The starting design is a 71-residue minibinder that rests two helices and a loop against a C-type lectin domain-containing protein from Boreoeutheria.

Target sequence: RVDNLSSGVRDQPGQHGETPSLLKNTKISQVWSTWSKHAKPVACSGDWLGVRDKCFYFSDDTRNWTASKIFCSLQKAELAQIDTQEDMEFLKRYAGTDMHWIGLSRKQGDSWKWTNGTTFNDWFEIIGNGSFAFLSADGVHSSRGFIDIKWICSKPKYFL

Starting design: PRLWVDLPPHPRAELIQQLIYLVAKKRGLTRVRVYINPDGSLRVEVGSDDGSERKMREFLEDALMVWEDMQ

Predicted complex (target, then binder):
Amino acid sequence: RVDNLSSGVRDQPGQHGETPSLLKNTKISQVWSTWSKHAKPVACSGDWLGVRDKCFYFSDDTRNWTASKIFCSLQKAELAQIDTQEDMEFLKRYAGTDMHWIGLSRKQGDSWKWTNGTTFNDWFEIIGNGSFAFLSADGVHSSRGFIDIKWICSKPKYFL
Amino acid sequence: PRLWVDLPPHPRAELIQQLIYLVAKKRGLTRVRVYINPDGSLRVEVGSDDGSERKMREFLEDALMVWEDMQ
């Protein structure tokens, strides 16, 4: 059996305290055997970086929001969905000083929605009056979506 | 040879400045300066090593588009 554990920025295991803390760990081998048969390994492909349950792709090129969305769709992904503080912290750190489109948009006056159609629950602030969101070093901003900046795609990790 | 535009005040002028410098980098323009005035307005100046007025005008049009996009 090979653990599908990866470390660093390429893949992130999503568990820490699940471990079999039992005798402190180890000679509950029958339990371990049962558990490992039930845990499926998950991964991200080549250029994609794993965080928790997602794979993220950071572009090197720049495009407007709509073209970025199309790129992600061709990769069977969405513009980035940021669901947790851990996701946000990783994305900000990896992005550095560059700006990146993410998967939030809104019609004028409406609530923000993720590109998969779900309503954003406002767990972080989006600055500005625009209809399309992008990640910056100091937080999430909005614009009319026409500037050429980098983008981030996300998709669920896949089962091996 | 230099050209410039003045852009109206904007509450996110510093972000607009950063975006304009990114446009300059993508276009290969190294003689670009973006100033932010105390009222939040911006002055965008550009020169071209080869003197191309067209390259400078196209860049300034992009700078205006950045400003408009951030409304």
């Amino acid at each position: 059996r090979v653990d599908n554990l990866s470390s660093g920025v390429r893949d992130q295991p999503g568990q820490h305290g699940e471990t079999p803390s039992l005798l402190k760990n180890t000679k509950i081998s029958q339990v371990w055997s049962t558990w490992s048969k039930h845990a499926k390994p998950v991964a991200c492909s080549g250029d994609w970086l794993g965080v928790r349950d997602k794979c993220f792709y950071f572009s090197d090129d720049t495009r407007n929001w709509t073209a970025s969305k199309i790129f992600c769709s061709l990769q069977k992904a969405e513009l980035a969905q940021i669901d947790t503080q851990e996701d946000m912290e990783f994305l900000k750190r990896y992005a550095g000083t560059d700006m990146h489109w993410i998967g939030l948009s809104r019609k004028q006056g409406d609530s923000w929605k993720w590109t998969n159609g779900t309503t954003f629950n406002d767990w972080f602030e989006i600055i500005g009056n625009g209809s399309f969101a992008f990640l910056s070093a100091d937080g999430v901003h909005s614009s009319r979506g026409f500037i050429d900046i980098k983008w981030i795609c996300s998709k669920p990790k896949y089962f091996l | 040879p230099r050209l410039w535009v003045d852009l109206p005040p904007h509450p996110r002028a510093e972000l607009i400045q950063q975006l304009i410098y990114l446009v300059a980098k993508k276009r290969g323009l190294t003689r670009v300066r973006v100033y932010i005035n105390p009222d939040g307005s911006l002055r965008v100046e550009v020169g071209s090593d080869d003197g191309s007025e067209r390259k400078m005008r196209e860049f300034l049009e992009d700078a205006l588009m950045v400003w408009e996009d951030m409304q």

All complexes here are modeled, and the binding outcomes are predicted from them, not measured.

On the binder's first helix, L15 and L19 cover a largely hydrophobic patch formed by target M99, F134, H141 and I147, while K26 reaches target T62 and D148. On the second helix, V66 and M70 meet the same patch, and D69 nestles against target S143 to I147. The binder's loop adds hydrogen bonds through R12. Each trial is compared with the baseline, the best design up to that point.

Trial 1 is D69A. The binder's aspartate hydrogen-bonds to target S143 and the backbone of R144, G145 and F146. With D69A, predicted binding comes out far weaker than for the baseline. The variant has no reliable placement, probably because alanine cannot accept the side-chain hydrogen bonds that anchor this helix.

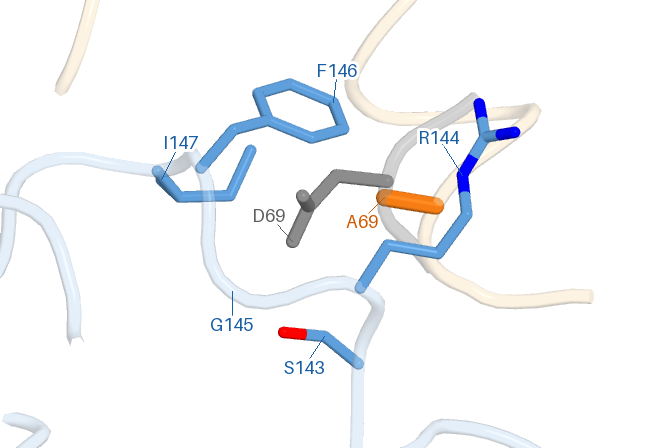
D69A beside target S143 to I147, with the old side chain in gray, the new one in orange and target residues in blue. The close-ups each come from a single predicted structure, whose polar contacts are dashed; some don't hold up in repeat predictions, and the text doesn't count them.

Trial 2, D69P, replaces the same hydrogen-bonding aspartate with proline. The predicted verdict is a large loss. Again the model settles on no clear arrangement. Proline lacks the carboxylate and may also distort the second helix.

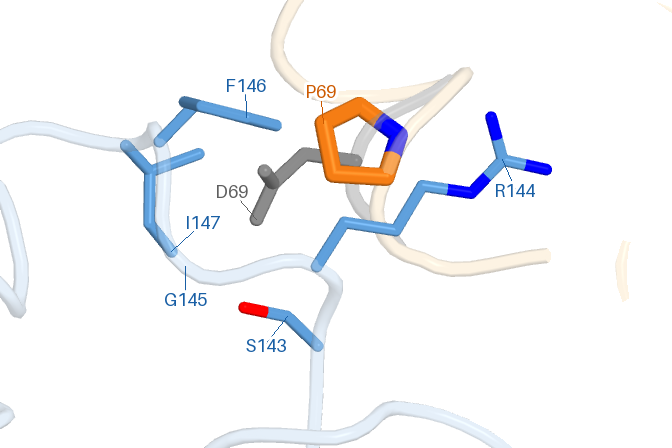
D69P overlaid on the baseline pose, with target S143 to I147.

Trial 3, K26H, changes the first-helix lysine that hydrogen-bonds to target T62 and forms a salt bridge with target D148. Predicted binding goes down sharply. Histidine only leans against T62. Elsewhere, binder L22 gains contact with target M99, and binder R12 loses its bond to target H141. The shorter, mostly neutral ring seems to give up lysine's polar contacts without replacing them.

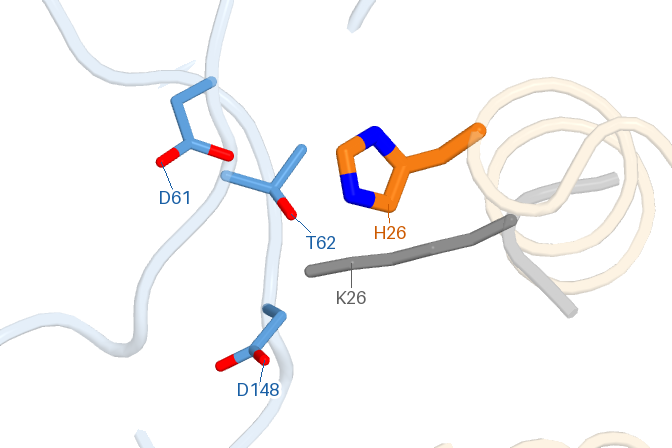
K26H with target D61, T62 and D148.

Trial 4 pairs K26Y, at that same lysine, with M65R, at a second-helix position that has no stable target contact. With both installed, the design is predicted to be a superior binder, and it becomes the baseline. Y26 lies against target T62 and K150 and hydrogen-bonds to target D98, while R65 only grazes target F146 and I147. Binder Q18 and L22 now meet target M99, and L22 also meets D98, although R12 loses its bond to target H141. Tyrosine's reach and hydroxyl may supply what histidine could not, but the two swaps' contributions cannot be separated.

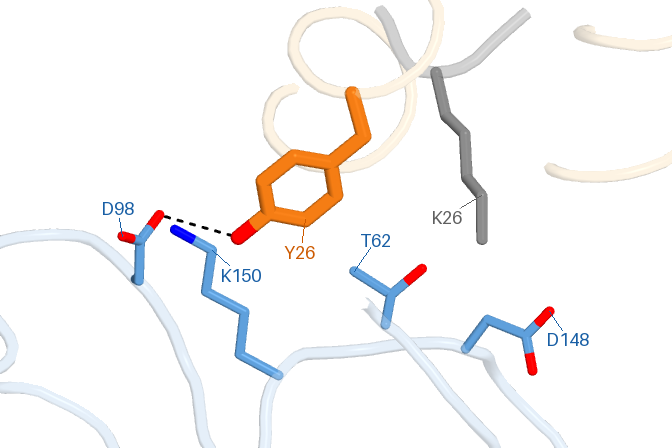
K26Y with target T62, D98, D148 and K150.

Trial 5 combines Q18V and D69I. The first-helix glutamine touches target M99, and the aspartate holds target S143 to I147. With these swaps, modeled binding comes out far weaker than for the baseline. No dependable complex emerges. The earlier swaps at position 69 point to the lost carboxylate, though Q18V may contribute.

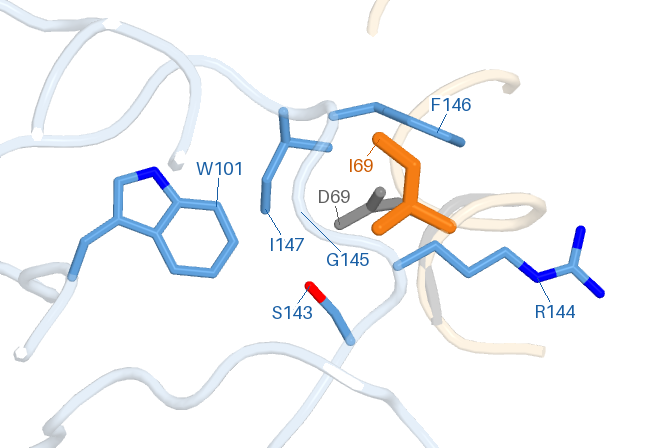
D69I overlaid on the baseline pose, with target W101 and S143 to I147.

Trial 6 makes L15D and Q71A. Binder L15 sits on target M99, F134 and H141, and the terminal Q71 rests against target R144. The computed verdict is a large loss. The binder's position becomes uncertain. Burying a charge in a hydrophobic patch is a likely cost, but neither swap is tested alone.

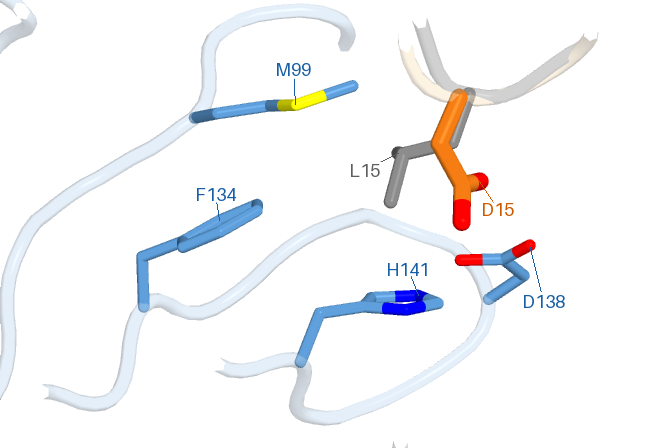
L15D overlaid on the baseline pose, with target M99, F134, D138 and H141.

Trial 7 makes R12K and K25R. Binder R12 hydrogen-bonds to the backbone of target I127, and K25, on the first helix, forms a salt bridge with target D98. Predicted binding falls steeply. The binder shifts, leaving K12 without a steady partner and pairing R25 with target D138. Binder L15, L19 and L22 lose contact with target M99, I147 and D98, respectively. Both swaps preserve charge, which suggests that side-chain geometry matters at one or both sites.

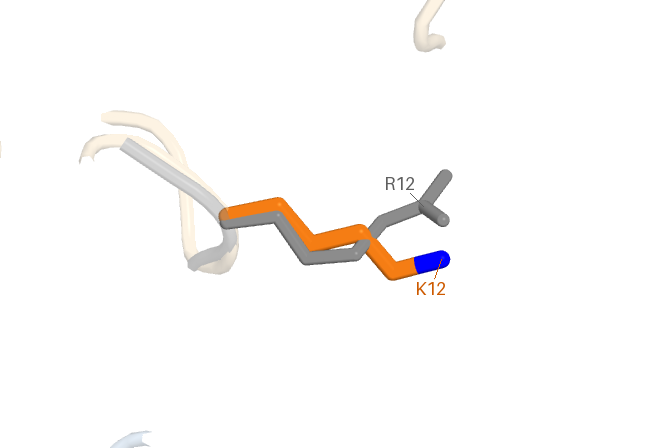
R12K with the earlier binder overlaid on the new pose, and no target residue near enough to draw.

Trial 8, Q18R, replaces the binder glutamine lying against target M99. With Q18R installed, the design is expected to be a far inferior binder. The model cannot place it with confidence, so the contacts offer no explanation.

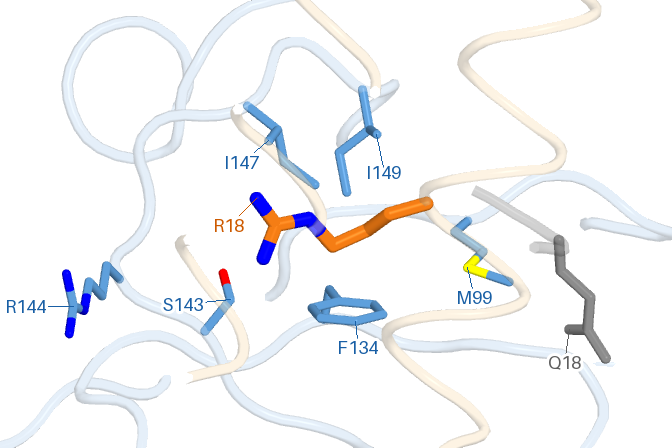
Q18R overlaid on the baseline pose, with target M99, F134, S143, R144, I147 and I149.

Trial 9, R12T, changes only the loop arginine that bonds to the backbone of target I127. With R12T, predicted binding comes out much weaker than for the baseline. No trustworthy pose results. Threonine is probably too short to reach that backbone.

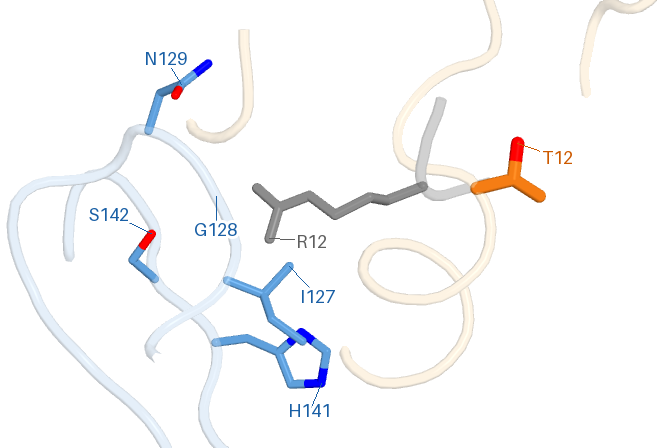
R12T overlaid on the baseline pose, with target I127, G128, N129, H141 and S142.

Trial 10 joins R12K with Y26F. The arginine bonds to target I127, while the tyrosine touches target T62 and K150 and bonds to D98. The predicted verdict is a heavy loss. The complex is poorly defined. Phenylalanine lacks the hydroxyl and lysine lacks arginine's branched array of donors, so either could be responsible.

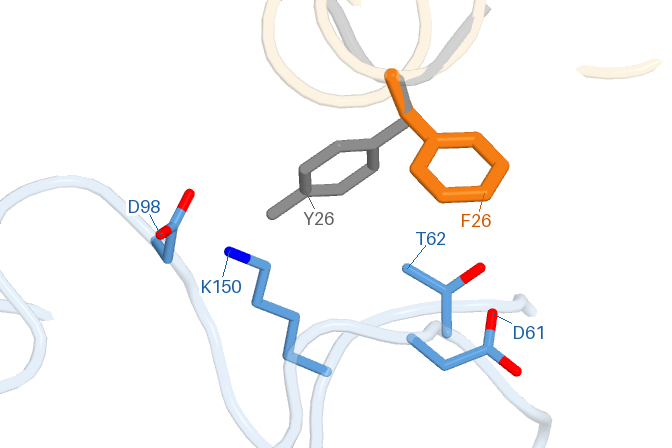
Y26F overlaid on the baseline pose, with target D61, T62, D98 and K150.

Trial 11, L15I, alters the binder leucine that covers target M99, F134 and H141. Predicted binding goes up, and the swap joins the baseline. I15 keeps the same partners, and binder R12 gains contact with target G128. The branched isomer may fit the patch more snugly and help seat the nearby loop, although such similar contacts explain little.

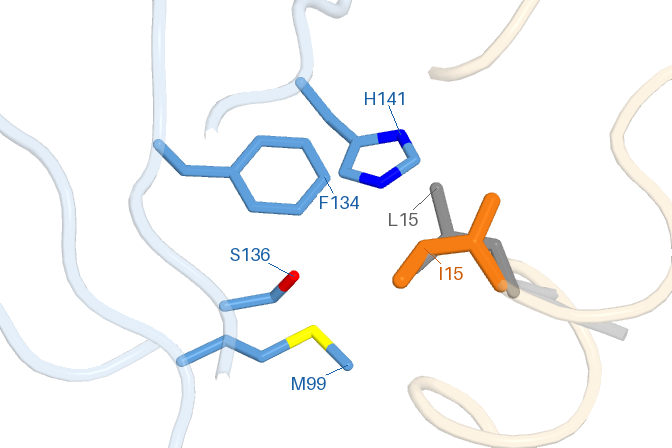
L15I with target M99, F134, S136 and H141.

Trial 12 combines R12E with the reversion I15L. Binder R12 now bonds to the backbone of target I127 and S142 and lies along I127 and G128, while I15 covers the hydrophobic patch. With both installed, the design is predicted to be a much poorer binder. It finds no convincing placement. Leucine is already the less favored isomer, and glutamate probably adds a penalty because it cannot donate hydrogen bonds to backbone carbonyls.

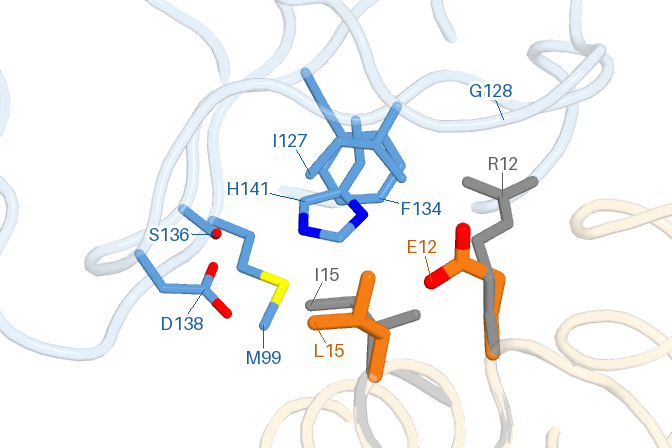
R12E and I15L overlaid on the baseline pose, with target residues including M99, I127, G128, F134 and H141.

Trial 13, V66W, replaces a second-helix valine that brushes target I147. With V66W, computed binding comes out far weaker than for the baseline. The pose is unresolved, perhaps because the bulky indole has no room between the helix and the target.

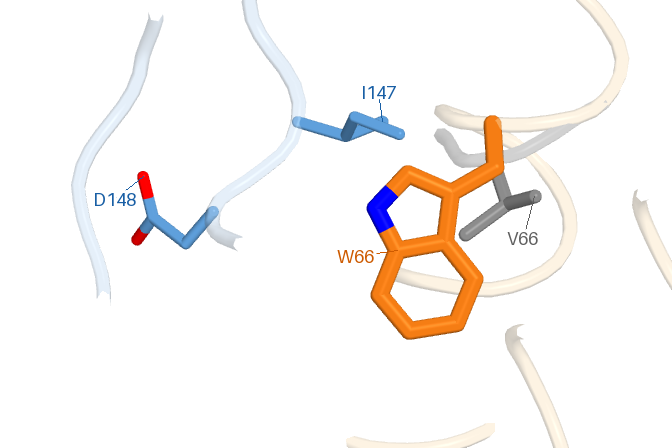
V66W overlaid on the baseline pose, with target I147 and D148.

Trial 14 makes Y26L and E68D. The tyrosine engages target T62, D98 and K150, whereas the second-helix glutamate only skims target R144. The modeled verdict is a large loss. No firm binding mode appears. Losing the tyrosine's ring and hydroxyl is a plausible cause, but aspartate could also destabilize the helix.

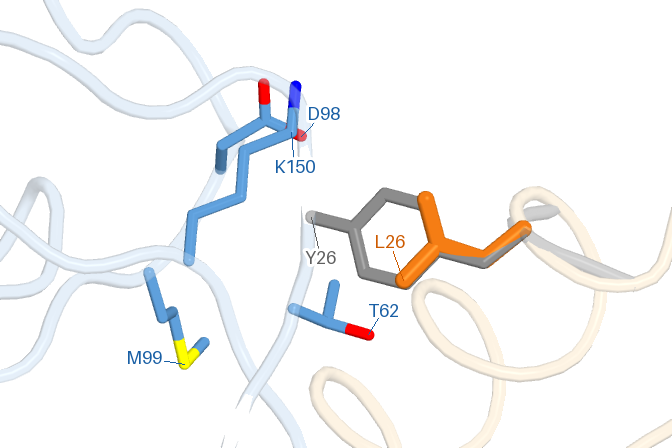
Y26L overlaid on the baseline pose, with target T62, D98, M99 and K150.

Trial 15 makes L19F and L22Y on the first helix. L19 contacts target M99 and I147, and L22 contacts target D98 and M99. Predicted binding drops substantially. F19 adds target F134 and I149, and Y22 trades M99 for I149. However, binder Q18 leaves target M99, and Y26 loses target D98 and K150. The larger rings appear to gain their contacts at their neighbors' expense.

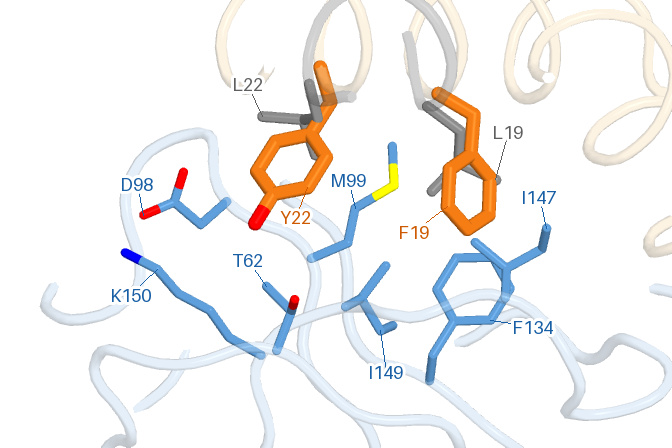
L19F and L22Y with target T62, D98, M99, F134, I147, I149 and K150.

Trial 16 applies D69A to the current baseline, where the aspartate still holds target S143 to I147. With D69A installed, the design is expected to be a far inferior binder. As in trial 1, it cannot be placed reliably, suggesting that the swaps adopted since then do not compensate for this anchor.

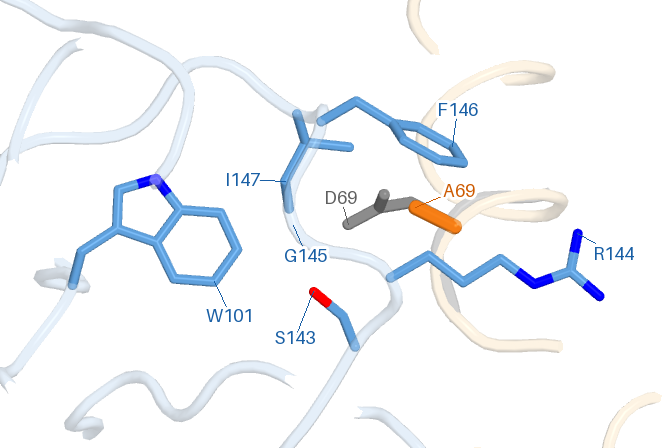
D69A overlaid on the baseline pose, with target W101 and S143 to I147.

Trial 17, R65E, reverses the charge of a binder residue in light contact with target I147. With R65E, predicted binding comes out much weaker than for the baseline. No clear pose remains, which so marginal a contact does not explain. Repulsion from target D148 or from the binder's own E68 and D69 is one possibility.

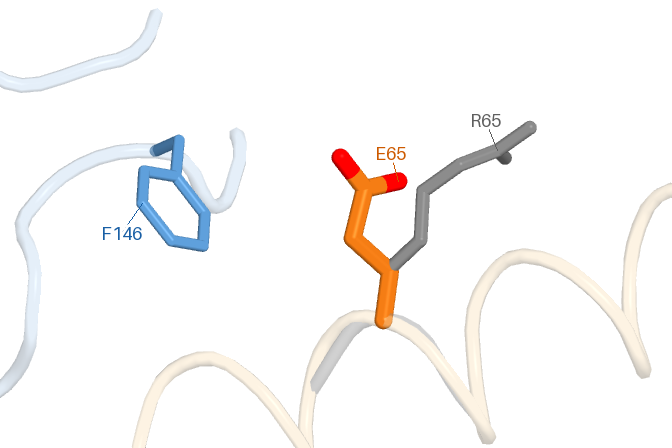
R65E overlaid on the baseline pose, with target F146.

Trial 18 applies Q18R to the current baseline, where the glutamine still touches target M99. The predicted verdict is a gain, and the swap is kept. R18 retains M99 and adds a salt bridge to target D138, a likely source of the improvement. Yet the same swap fares badly in trial 8, where the only difference is leucine at binder position 15. I15 may seat the helix so that arginine can reach D138, but the contacts do not establish this.

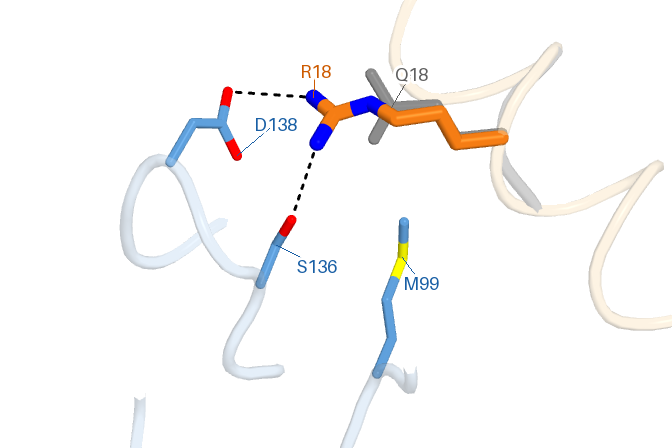
Q18R with target M99, S136 and D138.

The best design overall carries L15I, Q18R, K26Y and M65R. Its interface is modeled with confidence, and it is predicted to bind far better than the starting design.

Final design: PRLWVDLPPHPRAEIIQRLIYLVAKYRGLTRVRVYINPDGSLRVEVGSDDGSERKMREFLEDALRVWEDMQ

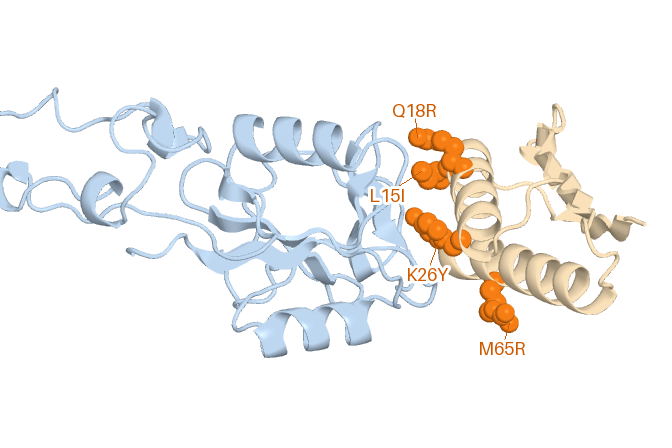
The whole final complex, with the target in pale blue, the binder in pale orange and the side chains changed by L15I, Q18R, K26Y and M65R as orange spheres.

The predictions favor a binder with two polar anchors around a compact hydrophobic center. Aspartate at position 69 holds target S143 and the adjoining loop backbone, and arginine at 12 reaches the backbone of target I127 and S142. Between them, binder I15, L19, L22, V66 and M70 cover target M99, F134 and I147 with moderately sized nonpolar side chains. At the rim, the favored residues are tyrosine at 26 against target T62, D98 and K150, lysine at 25 for target D98 and, when I15 is present, arginine at 18 for target D138.

The predictions argue against replacing either anchor, putting glutamate at 65 or tryptophan at 66, and using histidine at 26. On the less direct evidence of paired swaps, they also disfavor aspartate at 15, aromatic rings at both 19 and 22, and phenylalanine or leucine at 26.